# A nanobody against a DUF4625 domain

A phenylalanine, flanked by an isoleucine and an aspartate, stands out on one strand of our target, a DUF4625 domain-containing protein from an Ignavibacteriota bacterium. What should a nanobody place against this strand and the surface around it? Every structure and binding outcome here comes from computation, and none has been measured.

Target sequence: MKFVNFLLLFTFLLVTSCSNKPEPNLELFSPEAFAFDVGDYWEVNAEVYAKGFDYKESGDTVISKLVYWIDLVSPKGDTLKSIFDDSIEEYSNKVIPEMSLEAQLEIDTSYVKGNYKFIFNVKDDISKQKKSITAKFELE

Starting nanobody: QVQLVETGGGLVQPGGSLRLSCTASGFTFSSYAMTWYRQAPGKQRELVAVINSDGSDTNYTDSVRGRFTISRDNTKNMVYLQMNSLKPEDTAVYYCNVFGRRSWGQGTQVTVSS

A model of the two together, with the target as the first chain:
């Protein structure tokens, strides 16, 4: 006569929220720049998106920081470095998937007409990864 | 609101020197490149010099290269133009400005005359 002891095994389901933190892979995408003539100057707007930047945790908060600077390339190929510098530091309760990086300039009519470029230079202040991307515009 | 105040102009003989100063307020000065422009009577305003946001890179129009030096002090929100070996052709009202912005001060008159 075999007695089967019913042992109630309470299996603790360890829900590890453990995705290992993926390796950061800074990527810049969707560069846009355009100029429109507002009479005695051009209003130039530019935007670039970033993803794959790193984060750090402080309690319940996720922190990401990008530092960026913009170079201007003239139609002749002359480059003026760092016409604008900024940083974006974002605080969230979740990992931040993307940031937008923007510039707005008023360029007067003393500038030669033609094809210009912005070079967006972006550094992830946490991973130290650095990438650059070009946004083209024309002064007509 | 951006405010720019130019000082240091005056009357000087050919071959002389002047130092222009610009005090800036109303924006994050250290984030922007700064420029000097000049406008002579009956002429269009022309770019003279540019300095990037941290002062590490400069450029000049050909007529002033080697004679003028642009510099900045981000702790004082100031930009400078050291003008050496002045010529009558340098006679103009000089303006500083924020690169990519169109807020003008009163300017400072430089007159080079014997």
């Amino acid at each position: 006569m075999k007695f089967v002891n019913f042992l109630l095994l309470f299996t603790f389901l360890l829900v590890t929220s453990c995705s290992n933190k993926p390796e950061p892979n800074l990527e810049l995408f969707s560069p846009e720049a355009f100029a429109f003539d507002v009479g005695d100057y051009w209003e130039v707007n530019a935007e670039v998106y970033a993803k794959g930047f790193d984060y750090k945790e402080s309690g319940d908060t996720v922190i990401s920081k990008l530092v960026y600077w913009i170079d201007l390339v003239s139609p002749k190929g002359d480059t003026l470095k760092s016409i604008f510098d900024d940083s974006i530091e974002e605080y969230s309760n979740k990992v931040i998937p993307e940031m937008s990086l923007e510039a707005q300039l008023e360029i007067d009519t003393s500038y030669v007409k033609g094809n210009y470029k912005f070079i967006f230079n972006v550094k992830d202040d946490i991973s130290k990864q650095k990438k650059s991307i070009t946004a083209k515009f024309e002064l007509e | 609101q951006v405010q720019l105040v130019e000082t240091g102009g005056g009357l000087v003989q050919p071959g002389g020197s002047l130092r222009l100063s610009c005090t800036a307020s109303g924006f994050t000065f250290s984030s922007y490149a700064m420029t000097w422009y000049r406008q002579a009577p009956g002429k269009q305003r022309e770019l003279v010099a540019v300095i990037n946001s941290d002062g590490s890179d400069t450029n000049y129009t050909d007529s002033v290269r080697g004679r003028f030096t642009i510099s900045r002090d981000n702790t004082k929100n100031m930009v400078y133009l050291q003008m050496n070996s002045l010529k009558p052709e340098d006679t103009a009202v000089y303006y500083c400005n924020v690169f990519g912005r169109r807020s003008w001060g009163q300017g400072t008159q430089v007159t080079v005359s014997s």

Residues are numbered sequentially along each chain, without an antibody numbering scheme. Each mutant is made from the baseline, the best design so far, and compared with it.

## 1. A33S

Problem. In the nanobody's CDR1, Ala33 forms a backbone-to-backbone hydrogen bond with the target's Ile83 and rests against that residue. What happens when A33S adds a hydroxyl?

Solution. The mutation is predicted to weaken binding greatly, and the baseline stays. The model cannot place this mutant with confidence, so there are no new contacts to read. Paired backbones lie close together, which probably leaves little room for an extra atom, especially a polar one beside isoleucine.

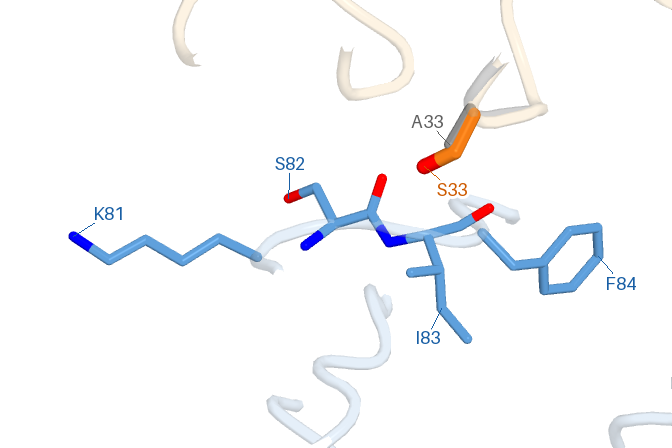
A33S is laid onto the baseline pose near the target's Ser82, Ile83 and Phe84, with the old side chain gray, the new one orange and target residues blue. In every panel, a dashed line is a polar contact in that particular model; the text counts only contacts that most of the models share.

## 2. A33D

Problem. A33D replaces the same methyl group, next to the target's Ile83, with a short acidic side chain. How does aspartate fare?

Solution. This is a large predicted loss, again without a reliable pose, and Ala33 remains. Aspartate is bulkier than serine and costlier to strip of water, so crowding and a buried charge may both count against it.

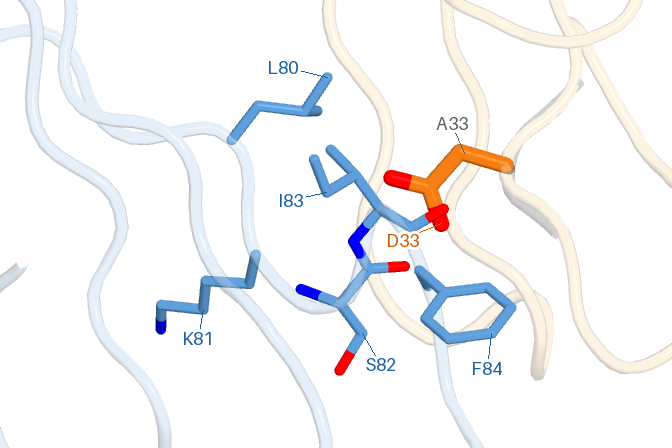
A33D is overlaid on the baseline pose beside the target's stretch from Leu80 to Phe84.

## 3. Y32W

Problem. Tyr32, also in CDR1, leans on the target's Phe84. What does the larger ring system of Y32W do?

Solution. Predicted binding is about the same, so the baseline keeps its tyrosine. Trp32 still meets Phe84, while the nanobody's Tyr37 loses a hydrogen bond to the target's Asp108. Either aromatic side chain seems able to cover the phenylalanine, with no evident reward for extra area.

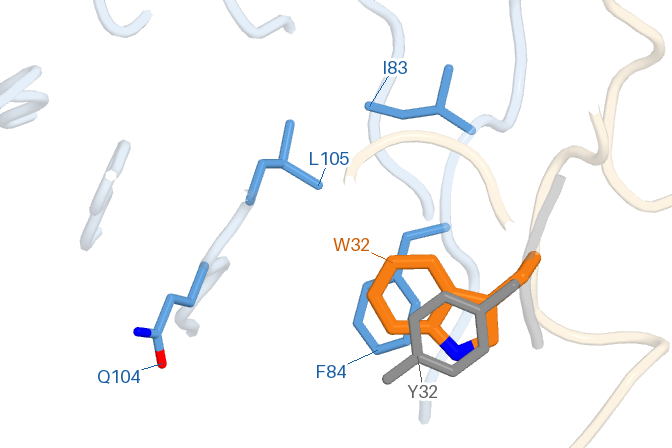
Y32W is shown with the target's Ile83, Phe84, Gln104 and Leu105.

## 4. N52G

Problem. Asn52 in CDR2 lies against the target's Ser82. What follows when N52G removes its side chain?

Solution. The mutant is much less likely to bind, by the model, and is set aside. No dependable complex emerges. The lost contact looks too modest to explain so much, but glycine may also loosen the loop just where its neighbour, Ser53, pairs with the target's backbone.

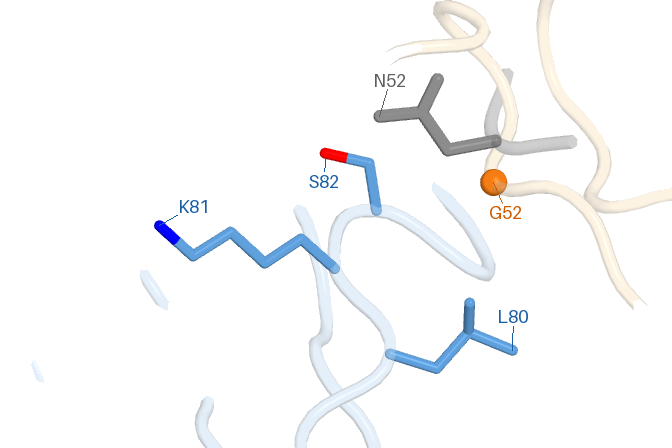
N52G is shown near the target's Leu80, Lys81 and Ser82.

## 5. S53L

Problem. Ser53 of CDR2 pairs its backbone with that of the target's Ser82 and also hydrogen-bonds to Asp85. S53L substitutes a branched, nonpolar side chain. What comes of the exchange?

Solution. Predicted binding is much stronger, and this mutant becomes the baseline. Leu53 keeps the backbone bond and gives up the one to Asp85, lying instead along Ser82, Ile83, Phe84 and Asp85. Covering this stretch is probably worth more than a hydrogen bond that water can replace.

The rest of the interface shifts too. The framework's Arg45 gains a salt bridge to the target's Asp108, Leu47 reaches the target's Tyr111, and Ser31 rearranges its hydrogen bonding with Asp85. Tyr37 loses its bond to Asp108, and Asn52 its contact with Ser82.

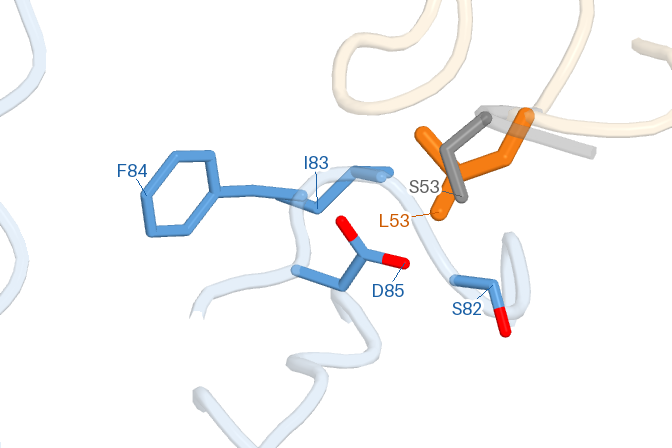
S53L is shown against the target's Ser82, Ile83, Phe84 and Asp85.

## 6. G100V

Problem. In CDR3, Gly100 makes a backbone-to-backbone hydrogen bond with the target's Glu106. What is the effect of giving it a hydrophobic side chain, G100V?

Solution. The result is a large predicted loss, so glycine stays. Val100 touches the target's Phe84 and Leu105, but the backbone bond disappears, as does a salt bridge from the nanobody's Arg102 to the target's Asp108. A side chain here probably holds the backbones apart, and the new nonpolar contacts do not compensate.

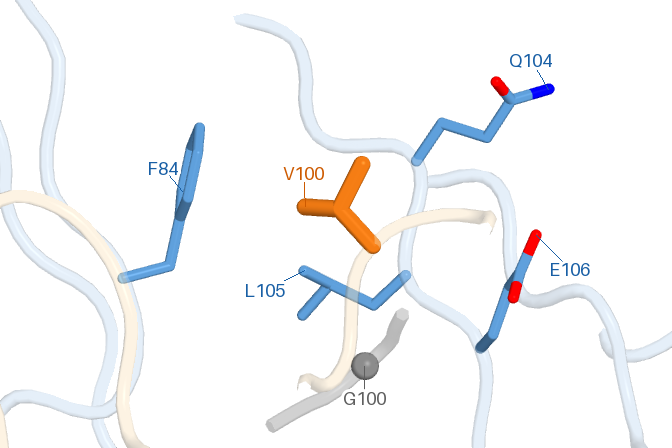
G100V is shown among the target's Phe84, Gln104, Leu105 and Glu106.

## 7. A33D

Problem. With Leu53 in the baseline, Ala33 still pairs with and touches the target's Ile83. How does A33D behave in this setting?

Solution. Once more, aspartate is predicted to weaken binding sharply, and it is dropped. The pose is again unreliable. The same result in both backgrounds suggests a local difficulty with size or charge.

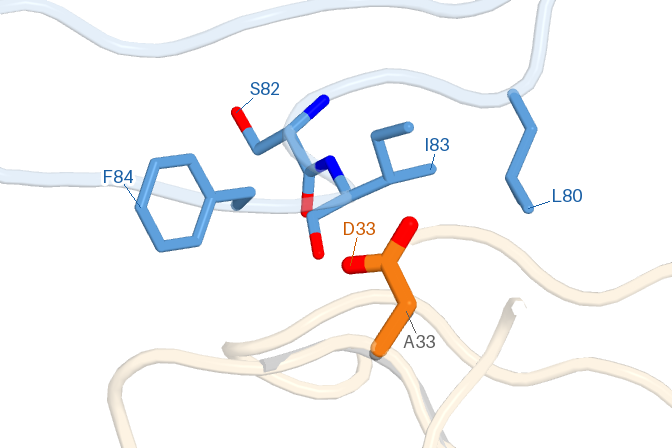
A33D is superimposed on the baseline pose near the target's Leu80, Ser82, Ile83 and Phe84.

## 8. G100N

Problem. Return to Gly100 and its backbone bond to the target's Glu106. Asparagine is polar and can adopt some of the backbone shapes typical of glycine. What does G100N do?

Solution. Predicted binding is far weaker, and the baseline is unchanged. The model finds no convincing placement. Since both a polar and a nonpolar replacement do badly, lack of space is the simplest inference.

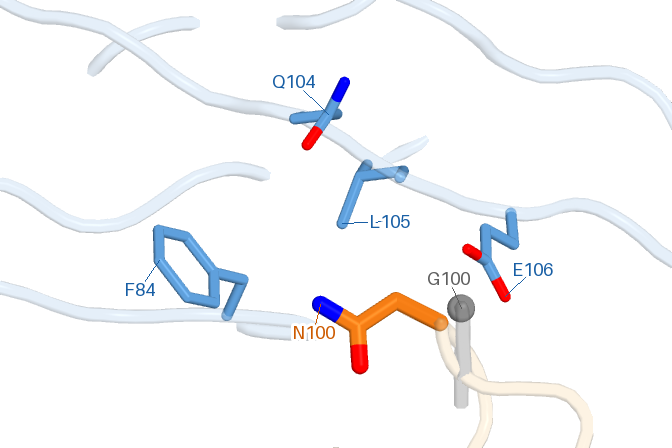
G100N is shown with the target's Phe84, Gln104, Leu105 and Glu106.

## 9. L53F

Problem. Leu53 spans the target from Ser82 to Asp85, with a backbone bond to Ser82. How does an aromatic ring, L53F, compare?

Solution. By the model, this mutant is far less likely to bind, so leucine stays. Its pose is too uncertain to interpret. Phenylalanine is hydrophobic too, but its broad, rigid ring may not fit while the backbones remain paired.

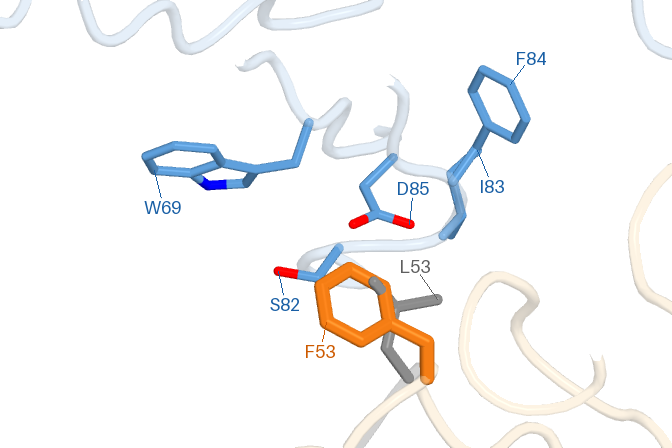
L53F is shown near the target's Trp69 and its stretch from Ser82 to Asp85.

## 10. F99E

Problem. Phe99 of CDR3 sits against the target's Leu72, Ile83 and Tyr111. What happens when F99E puts a carboxylate there?

Solution. A large predicted loss follows, with no trustworthy pose, and Phe99 is retained. These neighbours form a largely nonpolar patch. Glutamate would probably cover it poorly and bury a charge with no positive partner.

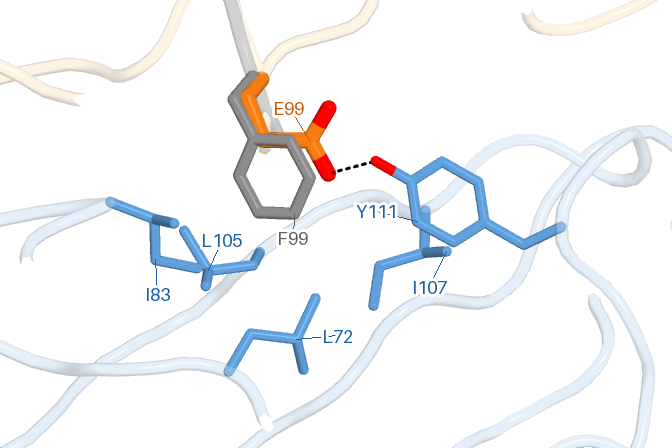
F99E is shown with the target's Leu72, Ile83, Leu105, Ile107 and Tyr111.

## 11. F99I

Problem. F99I offers the same target residues, Leu72, Ile83 and Tyr111, an aliphatic side chain in place of the ring. How does it fare?

Solution. Isoleucine is also predicted to weaken binding greatly, and the baseline holds. The model again settles on no clear complex. Hydrophobicity alone appears insufficient, and the patch probably needs the reach and flat face of the ring.

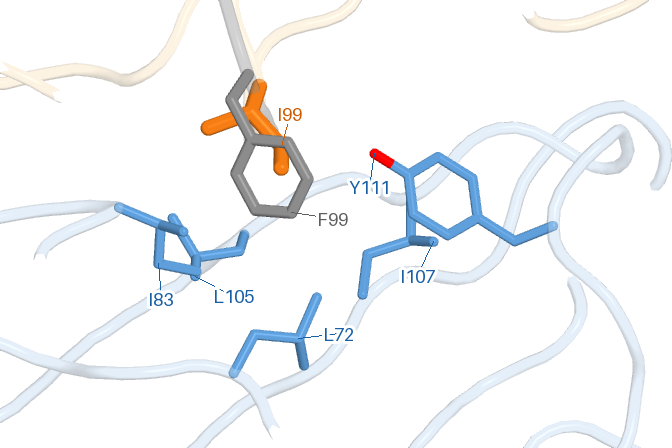
F99I is shown amid the target's Leu72, Ile83, Leu105, Ile107 and Tyr111.

## 12. R102S

Problem. Arg102 in CDR3 forms salt bridges with the target's Asp40 and Asp108 and touches Tyr41 and Glu106. What results when R102S makes it short and neutral?

Solution. The mutation is predicted to strengthen binding, and it joins the baseline. The salt bridges are gone, but Ser102 still touches Tyr41 and Glu106 and adds a backbone hydrogen bond to Glu106. In the framework, Tyr37 now meets the target's Ser110 and Tyr111, and Trp104 meets Asp108. Exposed salt bridges often contribute little, and removing the long arginine may let this side of the nanobody settle closer.

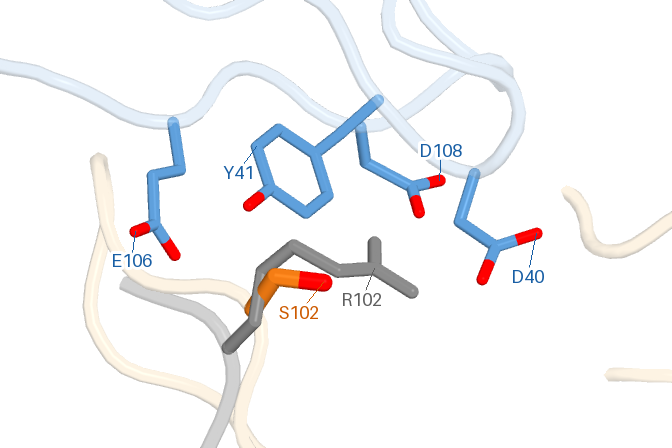
R102S is shown with the target's Asp40, Tyr41, Glu106 and Asp108.

## 13. D57Y

Problem. Asp57 in CDR2 touches the target's Leu80 and hydrogen-bonds to the backbone of Lys81. What does a tyrosine, D57Y, make of these neighbours?

Solution. Predicted binding is much weaker, so aspartate remains. Tyr57 keeps the Leu80 contact but loses the hydrogen bond. Elsewhere, the nanobody's Phe99 gains contact with Leu80, and Tyr37 parts from the target's Ser110. The short carboxylate probably anchors CDR2 to the target's backbone in a way the ring cannot.

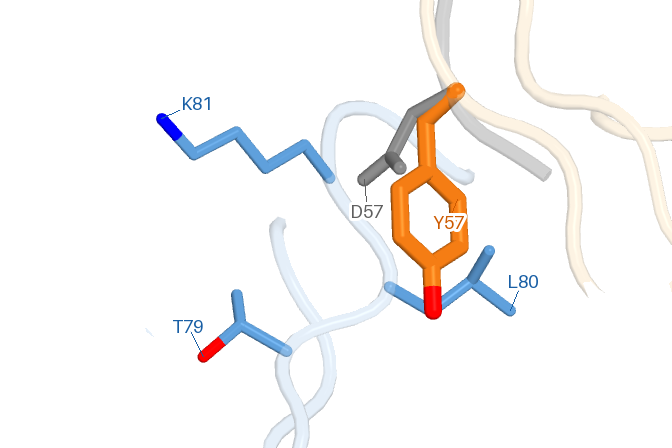
D57Y is shown beside the target's Thr79, Leu80 and Lys81.

## 14. L53Q

Problem. Leu53 still pairs with the target's Ser82 and lies along Ile83, Phe84 and Asp85. L53Q brings a side chain of similar size with an amide tip. What is the outcome?

Solution. The model gives a large predicted loss and no secure pose, and leucine is kept. Taken with serine and phenylalanine, glutamine suggests that this position depends on both leucine's shape and its nonpolar surface.

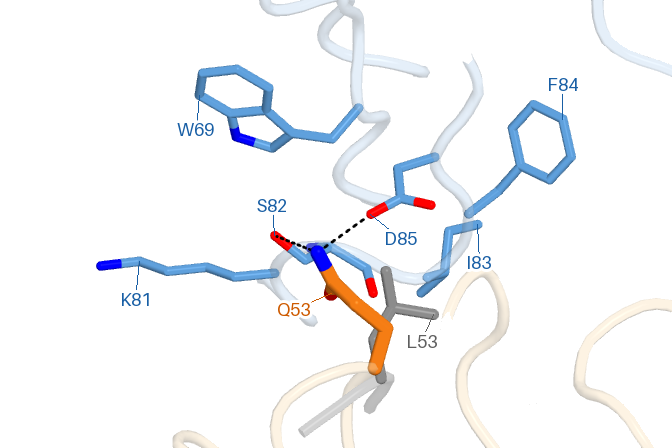
L53Q is shown with the target's Trp69 and its stretch from Lys81 to Asp85.

## 15. A33G

Problem. Ala33 holds its backbone bond to the target's Ile83, with its methyl against that residue. What happens when A33G takes the methyl away?

Solution. This is a predicted gain, and the mutant becomes the baseline. Gly33 keeps the backbone bond and loses the side-chain contact, while the nanobody's Phe99 now reaches the target's Ile107. Even a methyl may slightly obstruct close approach, which would also explain why the larger serine and aspartate do badly.

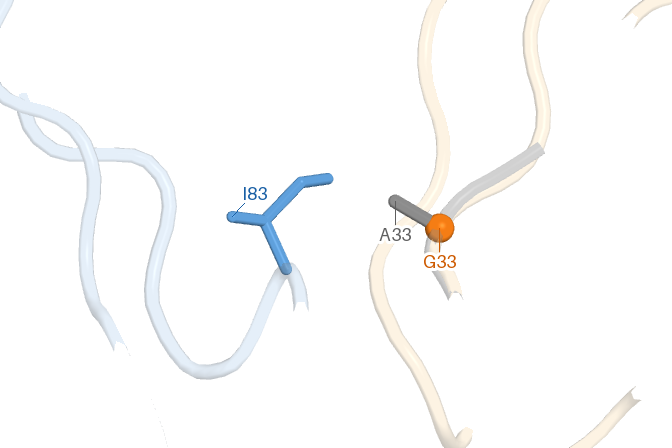
A33G is shown next to the target's Ile83.

## The final design

The best design carries S53L, R102S and A33G. Its predicted binding is much stronger than that of the starting nanobody, and the model is confident in its interface.

Final nanobody: QVQLVETGGGLVQPGGSLRLSCTASGFTFSSYGMTWYRQAPGKQRELVAVINLDGSDTNYTDSVRGRFTISRDNTKNMVYLQMNSLKPEDTAVYYCNVFGRSSWGQGTQVTVSS

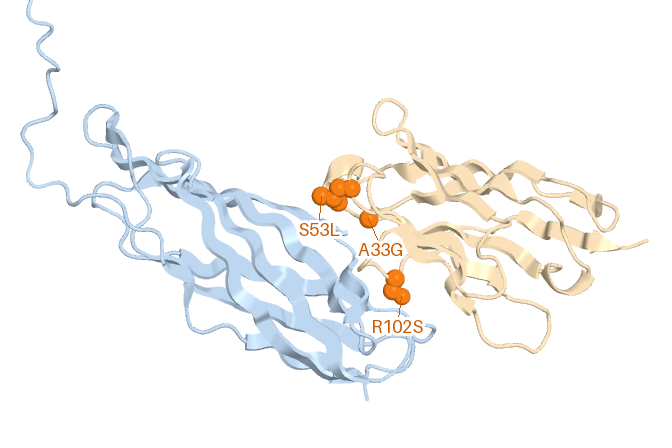
The whole final complex shows the target in pale blue and the nanobody in pale orange, with side chains that differ from the start as orange spheres.

## What this target wants

The predictions favor close backbone pairing, with the nanobody's Ser31, Gly33 and Leu53 bonded to the target's Asp85, Ile83 and Ser82, and Gly100 bonded to Glu106. Glycine does best of the residues tried at nanobody positions 33 and 100.

Around this pairing, they favor carefully sized nonpolar side chains: leucine at 53, phenylalanine at 99 against the target's Leu72, Ile83, Ile107 and Tyr111, and tyrosine or tryptophan at 32 against Phe84. They also favor Asn52 and Asp57, both bonded to the target's Lys81 backbone in the final model, and serine over arginine at 102. The framework's Tyr37, Arg45, Leu47 and Trp104 meet the target's loop from Asp108 to Tyr111, though no mutant tests them.

By the model, the things to avoid are added bulk at 33 or 100, a phenyl ring or polar side chain at 53, a charged or shorter side chain at 99, glycine at 52 and tyrosine at 57.